Mutating a minibinder against bacterial phosphopantetheine adenylyltransferase

The starting design is a 65-residue minibinder that lays its second helix across bacterial phosphopantetheine adenylyltransferase, an enzyme of coenzyme A synthesis.

Target: MKRAIYPGTFDPITFGHIDVARRAAHLYDEVIVAVAAASTKTPLFNLDQRCELALKALECYPNIRVEPFGGLLVDFARQSQSCSIVRGLRAVSDFESEIQMAAVNRRLAPEIETVFLSPTEELGFVSSSIVRELARLGGNVASFVPLHVVDALKEIITHEQATKAGANMLNSPH

Starting binder: MLVFPDEEDLEEAKRRLRELLPGVPISLKKAVTPDGSRIEVHGEIDNEDFWAELEAIIRRVLGIR

Along that helix, the binder's Glu48 and Asp49 hydrogen-bond to target Thr9, while Phe50, Glu53 and Ile57 gather around target Met101 and Arg60 pairs with target Asp75. The binder's first helix and the following loop meet target Gln100, Val104 and Arg107.

All structures and binding effects here are computed from modelled interfaces, not measured. Each trial mutates the baseline, the best binder so far.

1. Q: Is alanine 56 to valine positive, negative or null for predicted affinity? A: Null, most likely. In the second helix, valine rests on target Gly71 and Leu72, as alanine does. Meanwhile, binder Ile57 loses target Leu72, and binder Arg60 loses its salt bridge to Asp75, perhaps offsetting any benefit from the added bulk. The baseline stays.

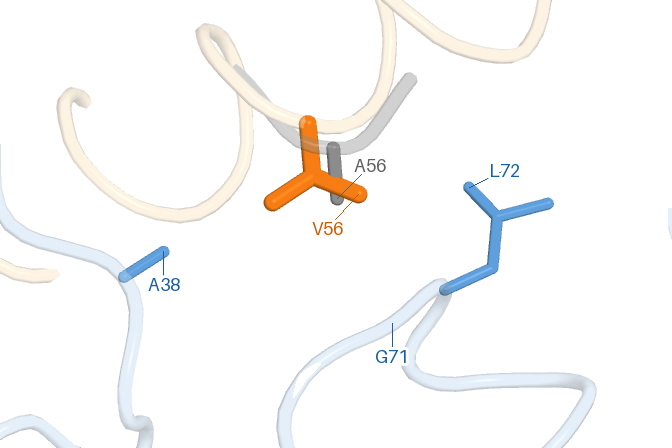
Alanine 56 to valine near target Ala38, Gly71 and Leu72, with the old side chain gray, the new one orange and target residues blue. Throughout, dashed lines are the polar contacts of just the one model drawn; only those that persist from model to model count as bonds in the text.

2. Q: Do proline 25 to arginine and glutamate 48 to lysine together raise predicted binding? A: They don't; they lower it sharply, leaving no reliable bound structure. Pro25, in a loop, only grazes target Gln100, but Glu48 bonds to target Thr9 and Arg132. Lysine would put a positive charge beside that arginine, a plausible cause, though the two mutations cannot be separated.

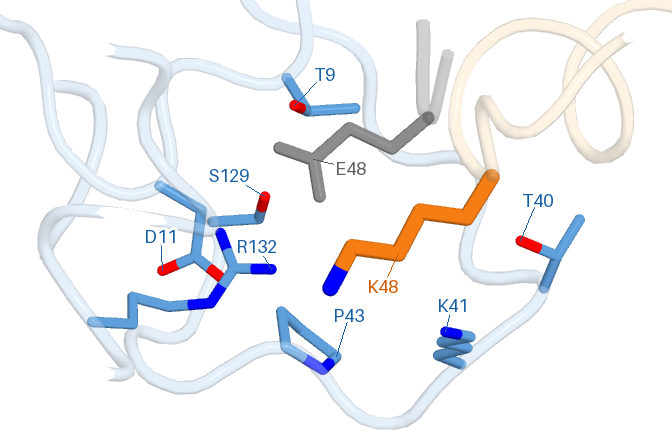
Glutamate 48 to lysine, overlaid on the earlier pose near target Thr9, Lys41 and Arg132.

3. Q: Would glutamate 48 to aspartate compromise the binder's predicted hold? A: Unlikely; the hold probably stays the same. The shorter acid gives up the hydrogen bond to target Thr9, keeps the salt bridge to Arg132 and adds one to Lys41. Negative charge seems to matter more here than reach. The baseline keeps glutamate.

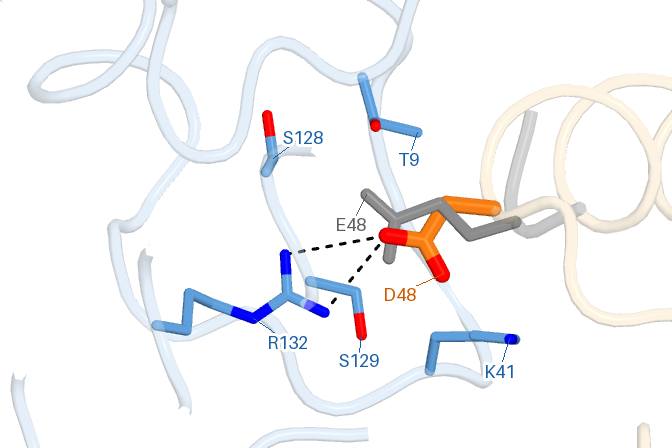
Glutamate 48 to aspartate among target Thr9, Lys41 and Arg132.

4. Q: How does phenylalanine 50 to leucine rate for predicted affinity? A: Negative, most likely. Leucine still meets target Ser97 and Met101 and also touches Glu98. However, binder Asn47 loses its hydrogen bond to Ser97, and binder Ile57 leaves Met101. A flat ring may support this part of the interface better than a branched chain.

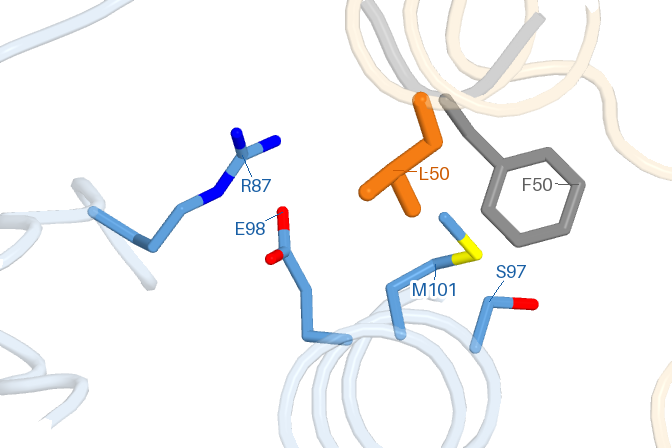
Phenylalanine 50 to leucine beside target Ser97, Glu98 and Met101.

5. Q: Does glutamate 53 to tryptophan raise predicted binding? A: It doesn't; binding falls steeply, and the model cannot place the binder with confidence. From the middle of the second helix, glutamate lies against target Leu73 and Met101 and hydrogen-bonds to Asn105. The bulky indole probably cannot fit that space or reproduce that bond.

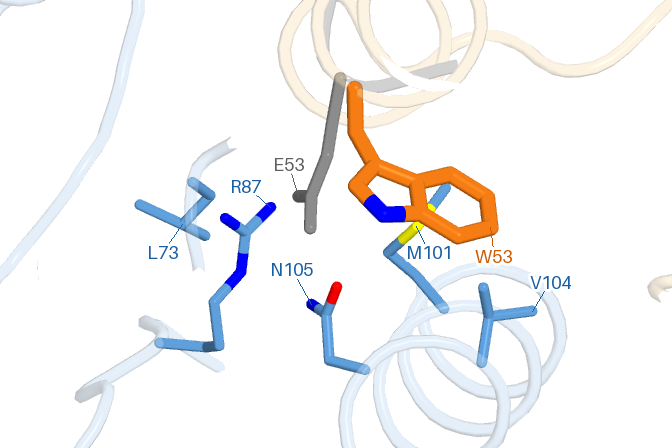
Glutamate 53 to tryptophan, overlaid on the earlier pose near target Leu73, Met101 and Asn105.

6. Q: Would phenylalanine 50 to histidine compromise the predicted hold? A: Yes, it likely would. Histidine keeps the contacts with target Ser97 and Met101 and adds hydrogen bonds to Arg87 and Glu98. Binder Leu20 and Leu54 gain packing, but Asn47 and Ile57 suffer the same losses as with leucine. The new bonds may not repay the cost of burying a polar ring.

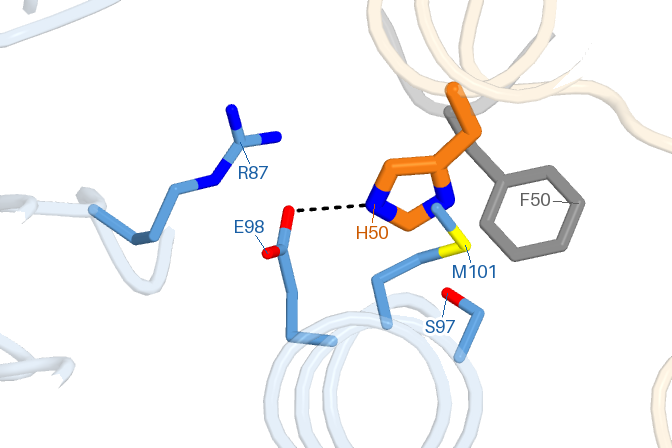
Phenylalanine 50 to histidine among target Arg87, Ser97, Glu98 and Met101.

7. Q: Taken together, are glutamate 19 to arginine and aspartate 49 to glutamine positive, negative or null? A: Strongly negative for predicted affinity, with no dependable pose. Glu19, in the first helix, bonds through its backbone to target Arg107, which an arginine might repel. Asp49 touches target Gly8 and bonds to Thr9, including its backbone, a fit that longer, neutral glutamine may spoil. Either mutation could be responsible.

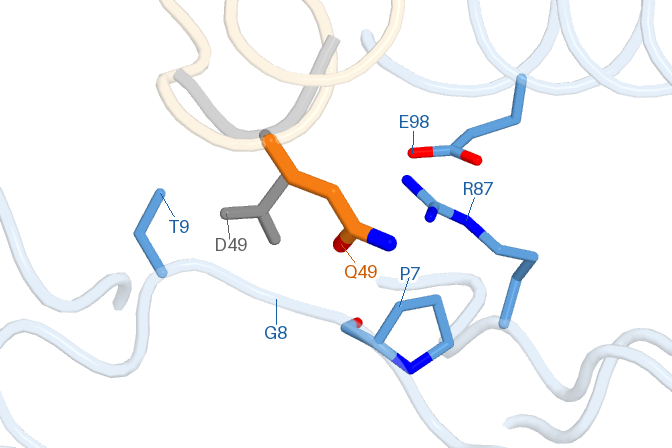
Aspartate 49 to glutamine, overlaid on the earlier pose near target Gly8, Thr9 and Arg87.

8. Q: Does isoleucine 45 to leucine raise predicted binding? A: It doesn't; it lowers it. This loop position goes from brushing target Ser97 to resting on it, while binder Leu2 loses target Thr40. That exchange explains little, though isoleucine's branching near the backbone may help shape the loop.

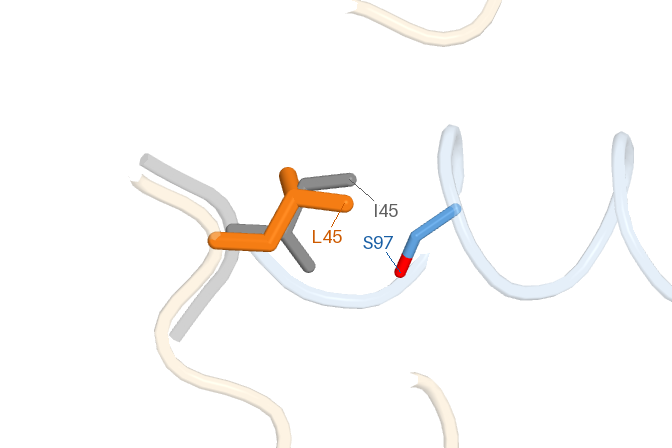
Isoleucine 45 to leucine beside target Ser97.

9. Q: Would proline 22 to alanine compromise the predicted hold? A: Unlikely; the hold would probably tighten. Proline, in the loop after the first helix, scarcely reaches target Arg107, whereas alanine forms a backbone hydrogen bond with it. Binder Leu20, Pro25 and Ile45 settle against target Leu108, Gln100 and Ser97 respectively, although binder Asn47 loses Ser97 and Ala56 loses Leu72. Removing proline's ring may let the loop seat better. This becomes the baseline.

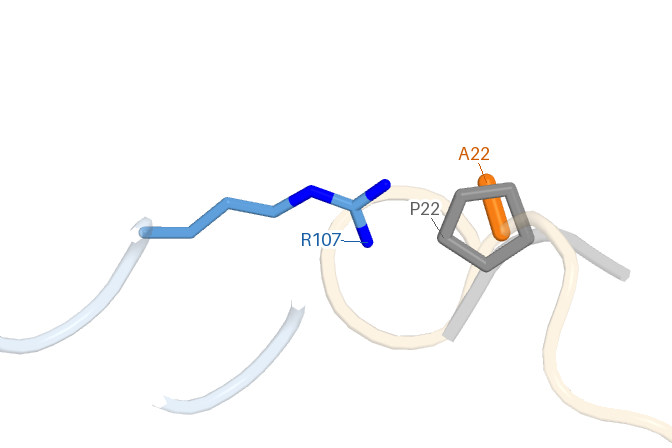
Proline 22 to alanine beside target Arg107.

10. Q: How does phenylalanine 50 to asparagine rate for predicted affinity? A: Negative, most likely. Like histidine, asparagine hydrogen-bonds to target Arg87 and Glu98. It stays against Met101 but leaves Ser97, and binder Pro25 and Ile45 lose their new contacts. Again, polar bonds seem a poor substitute for the phenyl ring.

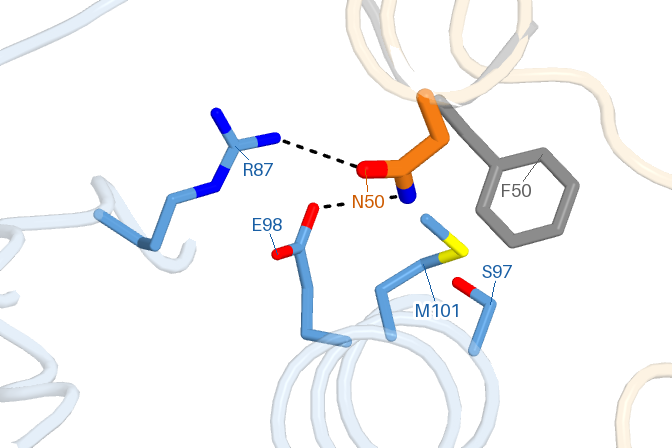
Phenylalanine 50 to asparagine among target Arg87, Ser97, Glu98 and Met101.

11. Q: Do alanine 52 to valine and alanine 56 to valine together raise predicted binding? A: They do. In the baseline, both alanines hardly reach the target. Val52 now fits against target Thr9, Ala38, Ser39 and Thr40, and Val56 against Gly71 and Leu72, plausibly filling gaps along the second helix. Binder Glu48 trades its Thr9 bond for contact with Thr40, which binder Glu55 leaves. Val56 alone was neutral on the earlier baseline, but Val52 is untested alone, so the credit belongs to the pair. Both join Ala22 in the baseline.

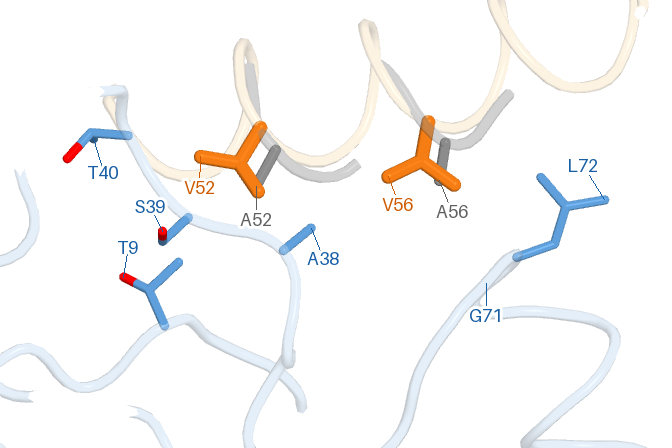
Alanines 52 and 56 to valine against target Thr9, Ala38, Ser39, Thr40, Gly71 and Leu72.

12. Q: Would leucine 54 to phenylalanine compromise the predicted hold? A: Yes, likely severely. In the second helix, leucine only skims target Met101, while phenylalanine presses against it. Binder Asp49 and Ile57 gain contacts, and Ile45 loses target Ser97. These changes do not explain so large a drop; the ring may crowd the binder's own core.

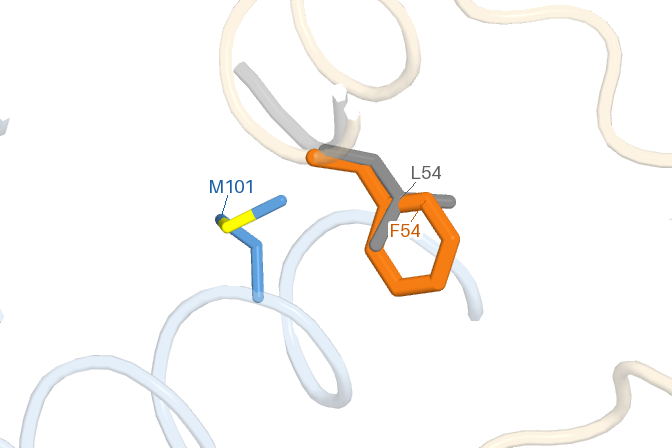
Leucine 54 to phenylalanine beside target Met101.

13. Q: Is valine 24 to tyrosine positive, negative or null for predicted affinity? A: Strongly negative, most likely. Valine now only grazes target Gln100 and Val104, whereas tyrosine lies on Gln100 and Ala103. Binder Leu21 loses Val104 and Ala22 loses its Arg107 bond, although binder Glu19 bonds to that arginine and Leu54 and Ile57 gain packing. The large ring may push the loop out of position.

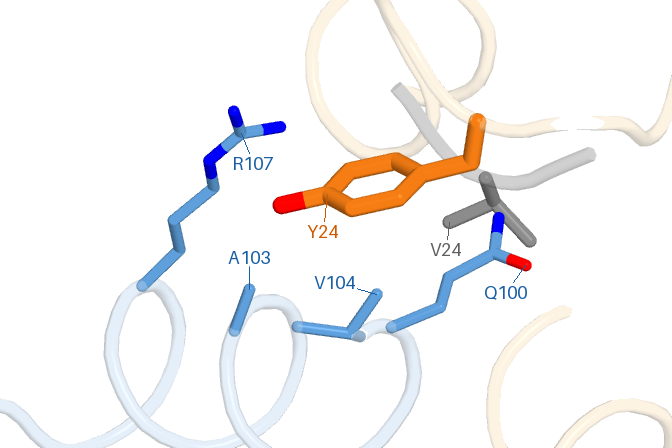
Valine 24 to tyrosine near target Gln100, Ala103, Val104 and Arg107.

14. Q: Do alanine 22 to serine and aspartate 49 to threonine together raise predicted binding? A: They don't; they lower it. Serine preserves the backbone bond to target Arg107, but threonine loses aspartate's bonds to Thr9 and only brushes Arg87. Binder Glu53 also loses its bond to target Asn105, and Ile45 and Val52 lose some packing. The contacts point toward position 49, though neither mutation is isolated.

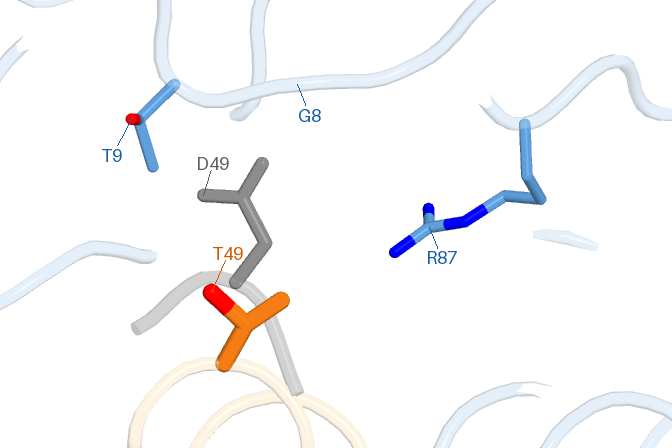
Aspartate 49 to threonine near target Gly8, Thr9 and Arg87.

15. Q: Would phenylalanine 50 to tyrosine compromise the predicted hold? A: Yes, likely by a wide margin. Tyrosine meets target Ser97 and Met101 just as phenylalanine does, while binder Ile57 shifts from Met101 to Val104. The added hydroxyl finds no hydrogen bond on the target and may be crowded. With leucine, histidine and asparagine also faring worse, the site appears to need both phenylalanine's shape and its nonpolar surface.

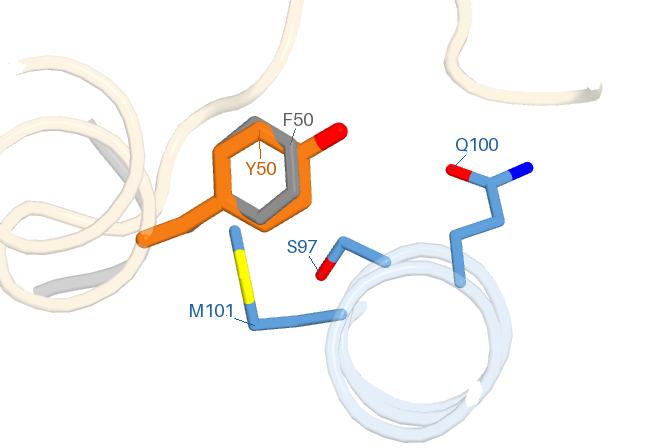
Phenylalanine 50 to tyrosine beside target Ser97, Gln100 and Met101.

16. Q: How does leucine 17 to phenylalanine rate for predicted affinity? A: Strongly negative, most likely. Neither side chain makes lasting contact with the target from this first-helix position, and the only interface change is binder Ile57 reaching target Val104. The contacts offer no explanation, though disturbed packing within the binder is possible.

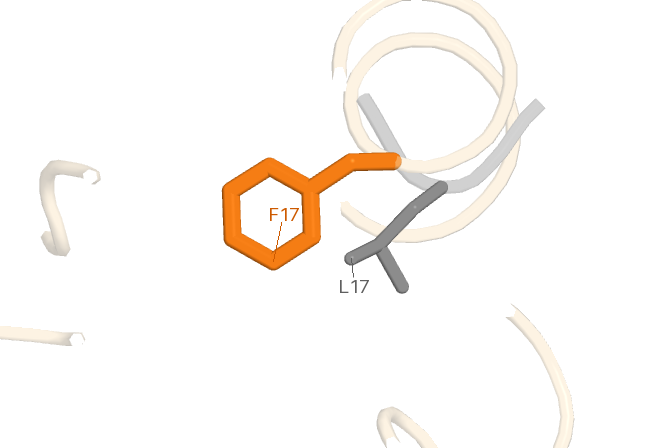
Leucine 17 to phenylalanine, with no target residue close enough to be drawn.

17. Q: Do alanine 22 to leucine and isoleucine 57 to aspartate together raise predicted binding? A: They don't; it falls sharply, and no convincing bound structure emerges. Ala22 bonds through its backbone to target Arg107, and Ile57 nestles among target Leu72, Met101 and Leu108. Burying a charge in that hydrophobic patch is probably costly, although leucine's bulk in the loop may contribute.

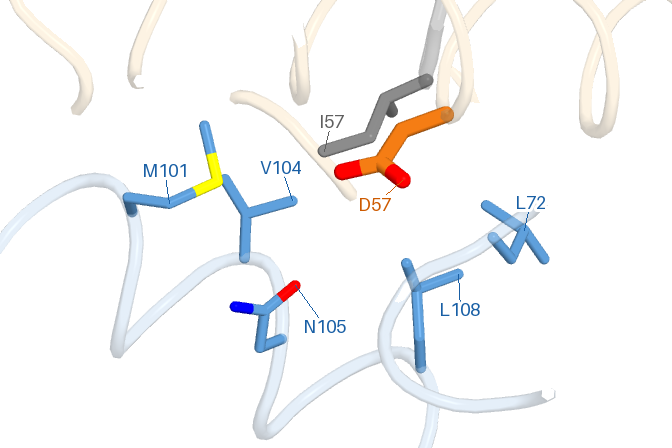
Isoleucine 57 to aspartate, overlaid on the earlier pose near target Leu72, Met101 and Leu108.

The best design is the baseline from trial 11, carrying proline 22 to alanine, alanine 52 to valine and alanine 56 to valine. Its interface is modelled with confidence, and its predicted binding is far better than the starting design's.

Final binder: MLVFPDEEDLEEAKRRLRELLAGVPISLKKAVTPDGSRIEVHGEIDNEDFWVELEVIIRRVLGIR

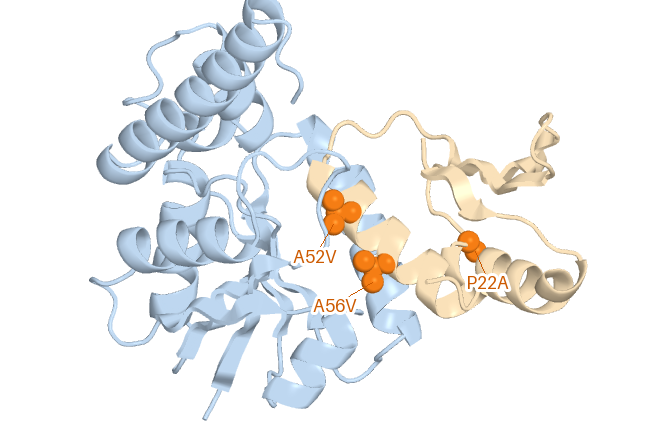
The final complex, with the target pale blue, the binder pale orange and the side chains that differ from the start as orange spheres.

What does this target want? The predictions favor a close hydrophobic fit, with binder Phe50 on target Ser97 and Met101, Ile57 among target Leu72, Met101 and Leu108, and the binder's Leu20 and Leu21 on target Val104. They favor valines at binder positions 52 and 56 together, facing the target's loops, and alanine over proline at 22, where the backbone can bond to target Arg107.

The favored polar anchors are either acid at binder position 48 for target Arg132, binder Asp49 for target Thr9, and binder Glu53 for target Asn105. Binder Asn47 and Arg60, never mutated, add bonds to target Ser97 and Glu98 and to Asp75, respectively.

The predictions disfavor every tested replacement for binder Phe50, leucine at 45, and aromatic rings at 17, 24, 53 and 54. Paired mutations also caution, less directly, against a positive charge at 48, losing aspartate at 49 and an acid at 57. Added contacts alone are a poor guide, since several mutations make new ones and still weaken predicted binding.